# Side-chain replacements in a minibinder against a COQ10 START domain protein

The target is a coenzyme Q-binding COQ10 START domain-containing protein from Myxococcota. Its site combines loops, a short stretch of strand and one face of a helix.

Target sequence: MPRPSLTAALTAALLAGLASPAAAQTGAEGIETSLHREAGLSVQGGEAVGEVDAPYDEVVRVVQDFGNYHHFLPHFRSSRVLAQRGGRAMVYMEVGILRDTITLWAQLRIQSRDGNGRHIVEARMMQGNMDGFIARWEVEPLDGGQRARVRFRILVDPDVPVPSSVVTAENVKSARRTIKALRQRVVEVRQG

Starting 64-residue binder: LSLYYFKNGGTPEQGLEAFVELHKAIREKAPDLDPESPEFKEILREIMEDPTPDNPLFRRFFLQ

The site spans target residues L98 to I102, the area around N129, and D159 to K173. Below, residues numbered 98 or higher are the target's, and all others are the binder's. Each variant is compared with the parent sequence, meaning the best design so far. All structures and effects come from prediction, and none is measured in a laboratory.

## Contacts along the binder's helices

L16→I with M48→N is predicted to bind far worse. In the parent, L16 rests against target L98 and R99, and M48 against P161. The variant cannot be placed reliably, but altered branching and a shorter, polar side chain may both fit these surfaces poorly.

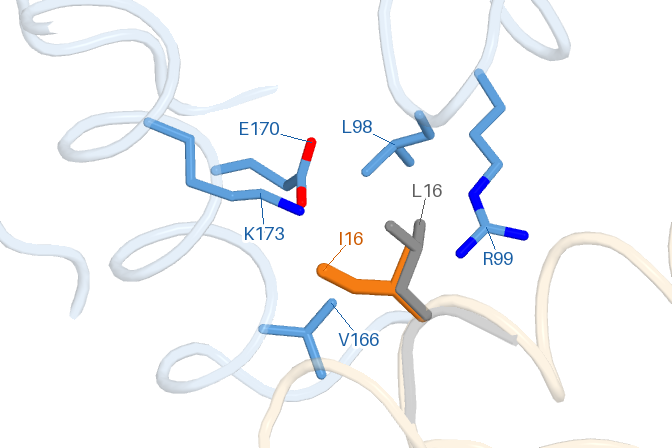
L16→I overlaid on the parent pose near target L98 and R99, with the old side chain gray, the new one orange and target residues blue. In every panel, a dashed line is a polar contact in that particular model; only those that persist from model to model count as bonds in the text.

P12→G with V20→A is strongly disfavored by the calculation. P12 meets target S165 and A169, while V20 touches R99. No dependable pose emerges; both replacements remove nonpolar surface, and glycine may also loosen helix 2.

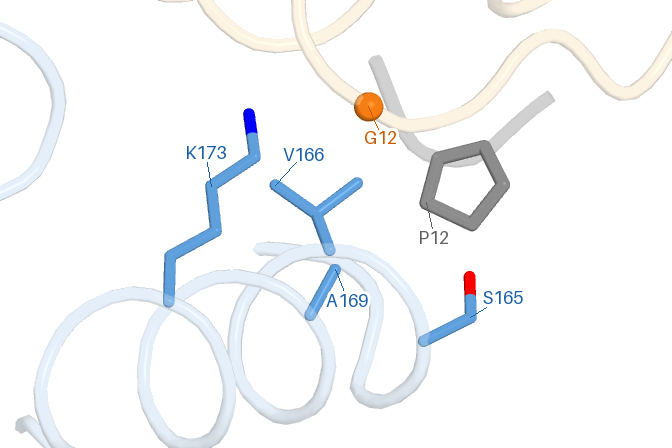
P12→G beside target S165 and A169.

F19→E with V20→E is predicted to weaken binding greatly, leaving the complex uncertain. Parent F19 lies among target L98, T101, I102 and V162. Burying a charge in this largely hydrophobic patch is probably costly, whatever attraction E20 might have for R99.

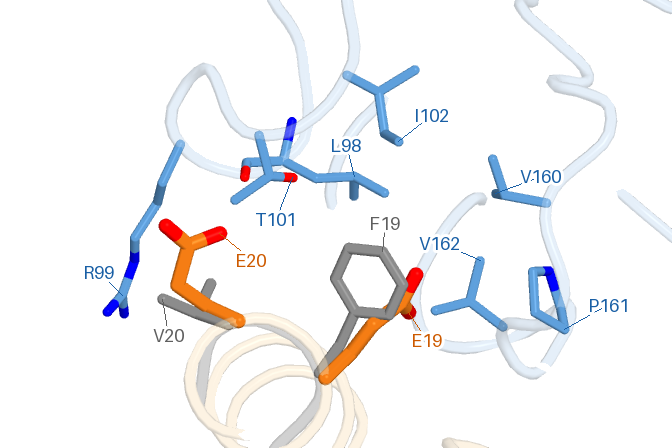
F19→E and V20→E overlaid on the parent pose near target L98, R99 and V162.

The calculation heavily disfavors F6→I with R45→M. The original side chains contact target P163 and P161, respectively. An aromatic ring often sits well against proline, so losing F6 may matter, but no trustworthy pose is available to check this.

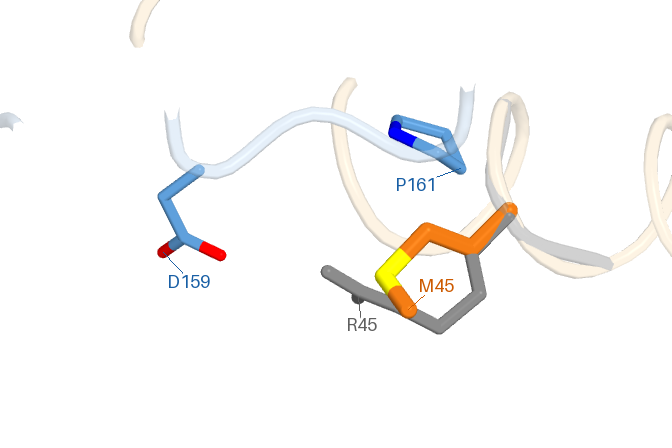
R45→M overlaid on the parent pose near target D159 and P161.

## The target's strand and proline-rich loop

H23→Y with L44→M is predicted to bind better and becomes the parent sequence. Tyrosine keeps histidine's contact with target T101, including the backbone hydrogen bond, and also reaches I102. M44 stays against P161. Elsewhere, K41 gains contact with P161 and a hydrogen bond to the D159 backbone, while P12 leaves S165. Fuller coverage of strand and loop may explain the gain.

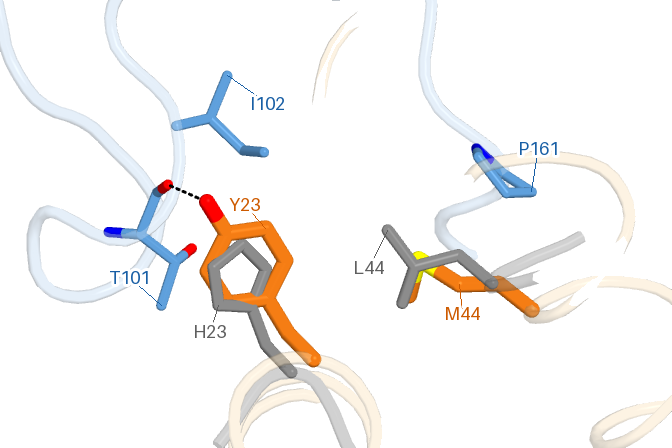
H23→Y and L44→M with target T101, I102 and P161.

Combining G15→F, K41→H and M44→Y is predicted to weaken binding sharply, and no convincing arrangement is found. In the parent, G15 only grazes target V166, K41 forms a salt bridge with D159, and M44 adjoins P161. Histidine probably cannot maintain the bridge, and the new rings may crowd the interface.

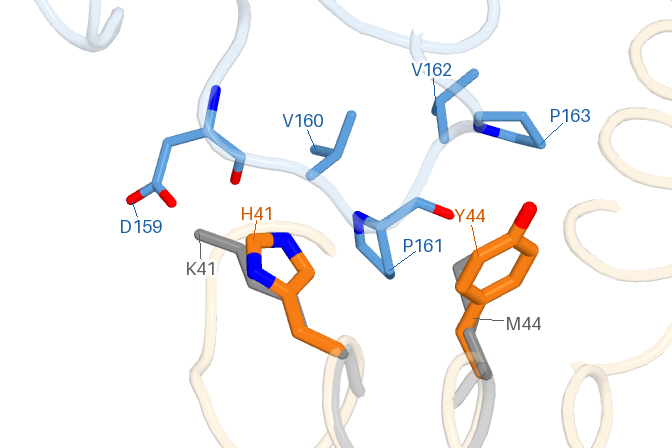
K41→H and M44→Y overlaid on the parent pose along target D159 to P163.

## The face of binder helix 2

The variant with L16→F, E17→R and K41→M is predicted to bind much worse. Parent L16 fits among target L98, R99 and V166, and E17 brushes R99. With the pose unresolved, possible causes include crowding at 16, repulsion between R17 and R99, and loss of the charge that pairs with D159.

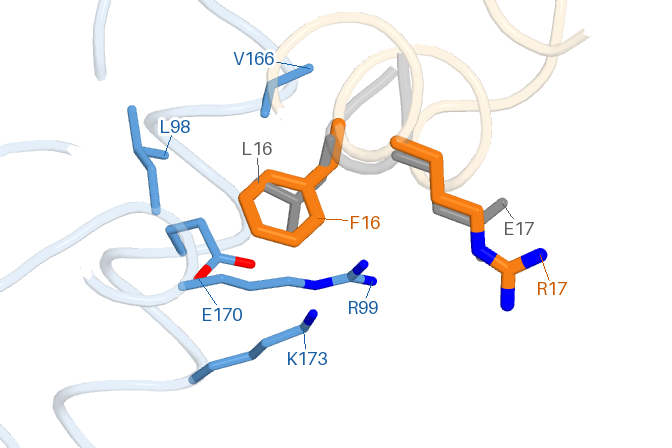
L16→F and E17→R overlaid on the parent pose near target L98, R99 and V166.

L16→N with F19→T is also strongly disfavored by the calculation and yields no credible complex. The parent residues together cover target L98, I102, V162 and V166, which smaller, polar side chains would probably shield poorly.

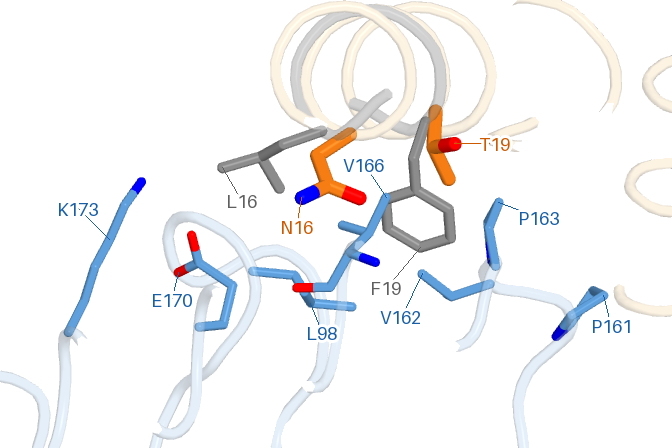
L16→N and F19→T overlaid on the parent pose near target L98, V162 and V166.

## The binder's loop and the target's prolines

G15→L, E36→M and M48→Q together are predicted to strengthen binding, and all are carried forward. L15 reaches target P163 and V166, where glycine offers almost nothing. E36 only skims T103 and N129, whereas M36 settles against I102 and V160. Q48 trades nonpolar contact with P161 for a hydrogen bond to its backbone. P12 regains S165, and F19 loses I102. The added hydrophobic coverage plausibly helps, although individual contributions are not separable.

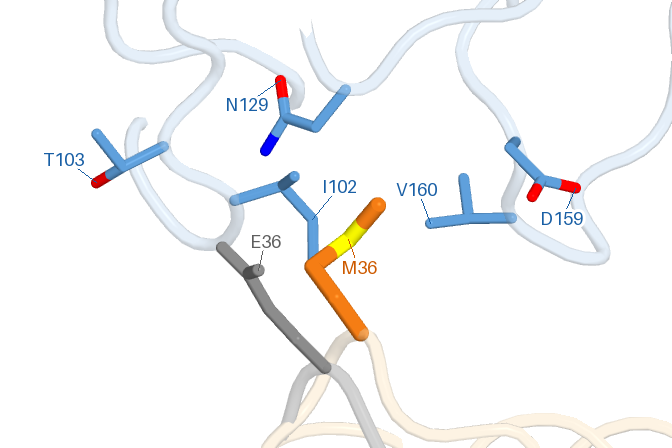
E36→M among target I102, T103, N129 and V160.

The reversions M36→E, M44→L and Q48→M are disfavored by the calculation. E36 hydrogen-bonds to target N129 but gives up I102 and V160. L44 still meets P161, while M48 touches P161 and P163 without the backbone hydrogen bond. Since L15 is retained, the parent's residues at 36, 44 and 48 appear useful as a group.

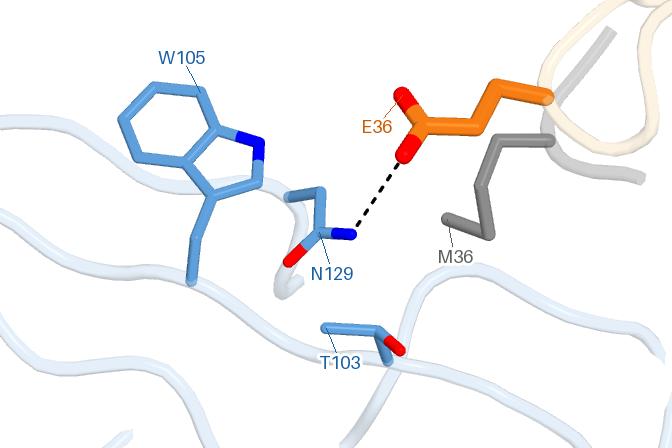
M36→E near target T103 and N129, with the parent binder overlaid on the new pose.

## Charged contacts and the interface rim

E13→N with L15→M is predicted to bind far worse. E13 forms salt bridges with target R99 and K173, despite lying near the like-charged E170; asparagine offers only a hydrogen bond to R99. M15 preserves the contacts with P163 and V166, and F19 recovers I102. Lost charge pairing is a likely cause, though methionine may contribute.

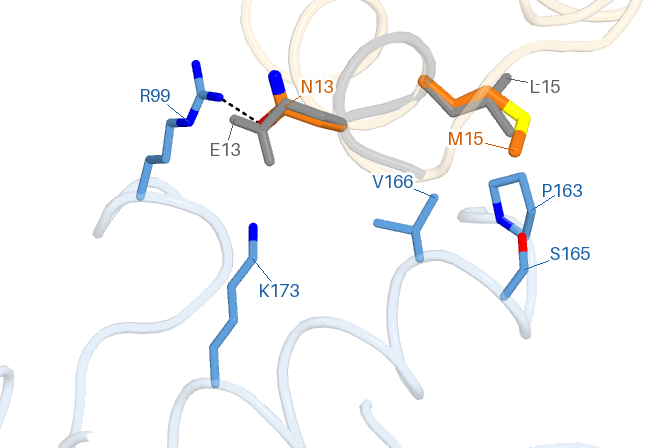
E13→N and L15→M with target R99, P163, V166 and K173.

F6→K with K41→I is predicted to weaken binding substantially. K6 makes no lasting target contact, leaving the phenylalanine's place on P163 empty. I41 still touches P161 but loses both the salt bridge and the backbone hydrogen bond to D159. These losses apparently outweigh F19's renewed contact with I102.

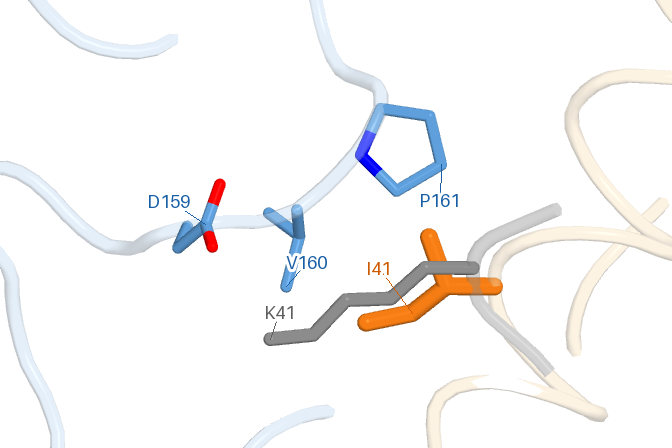
K41→I beside target D159, V160 and P161.

The calculation disfavors V20→I, M36→N and L63→K in combination. I20 touches target R99 as valine does, and position 63 has no steady target contact in either form. N36 lets go of I102 and V160, and Y23 loses its hydrogen bond to T101. Both losses could explain the decline, even though F19 returns to I102.

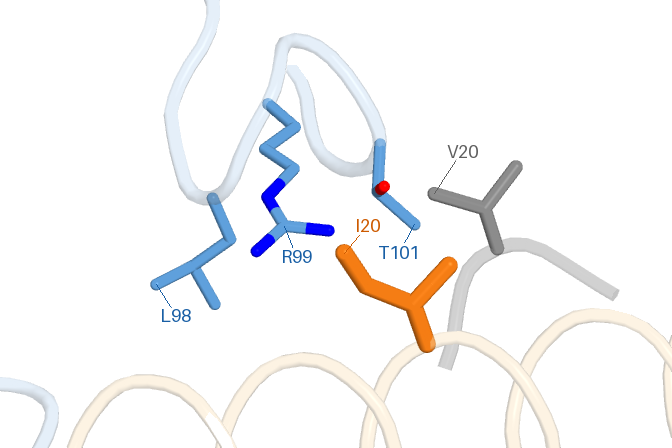
V20→I near target L98, R99 and T101.

L15→M, E17→Y and R45→E together are predicted to bind much worse. M15 keeps target V166 but loses P163, Y17 leans more fully on R99, and E45 remains against P161. The binder shifts: L16 exchanges R99 for E170, F19 gains P163, and V20 gains L98, while F6 leaves P163 and P12 leaves S165. The new placement apparently fits less well.

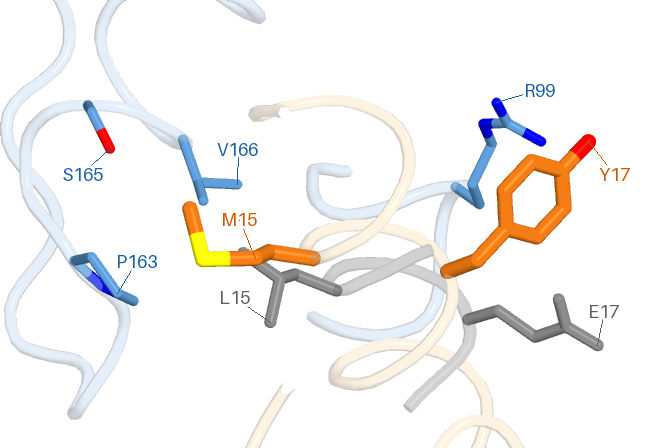
L15→M and E17→Y with target R99, P163 and V166.

E17→K, F19→Y and M36→I are predicted to weaken binding markedly. Y19 retains target L98 and V162 and adds a hydrogen bond to T101. However, neither K17 nor I36 holds a target contact. Isoleucine may be too short to reach I102 and V160, and the new hydroxyl may not repay the cost of its burial.

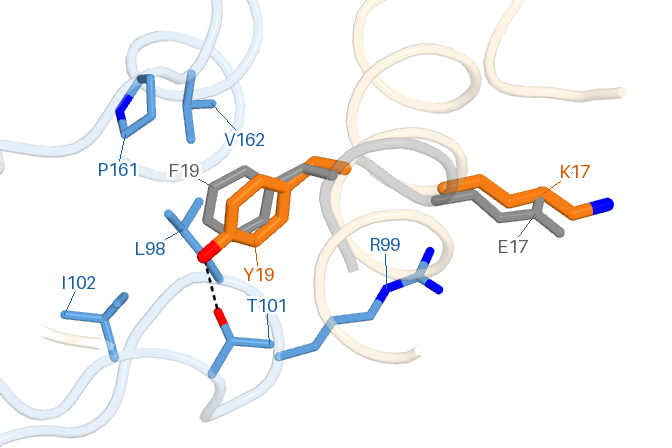
F19→Y and E17→K with target L98, R99, T101 and V162.

## The complete interface

The best design carries G15→L, H23→Y, E36→M, L44→M and M48→Q. It is predicted to bind far better than the starting binder, with a confidently modelled interface.

Final sequence: LSLYYFKNGGTPEQLLEAFVELYKAIREKAPDLDPMSPEFKEIMREIQEDPTPDNPLFRRFFLQ

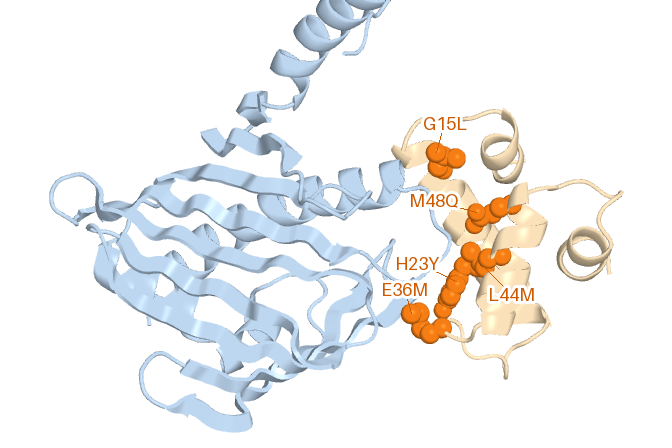
The final complex, with the target pale blue, the binder pale orange and side chains that differ from the start as orange spheres.

Because replacements always come in groups, preferences at single positions remain inferences. The predictions favor a hydrophobic center, with binder L15, L16 and F19 covering target L98, V162, P163 and V166, flanked by F6, P12 and V20. They also favor a long nonpolar side chain such as M36 reaching I102 and V160, with M44 and R45 against P161.

Around this center, the favored polar anchors are an acid at binder position 13 for target R99 and K173, lysine at 41 for D159, and Y23 and Q48 for the backbones of T101 and P161. The calculations argue against small or charged residues in the hydrophobic center, reshaping L16, shortening M36, and removing the charge at 13 or 41.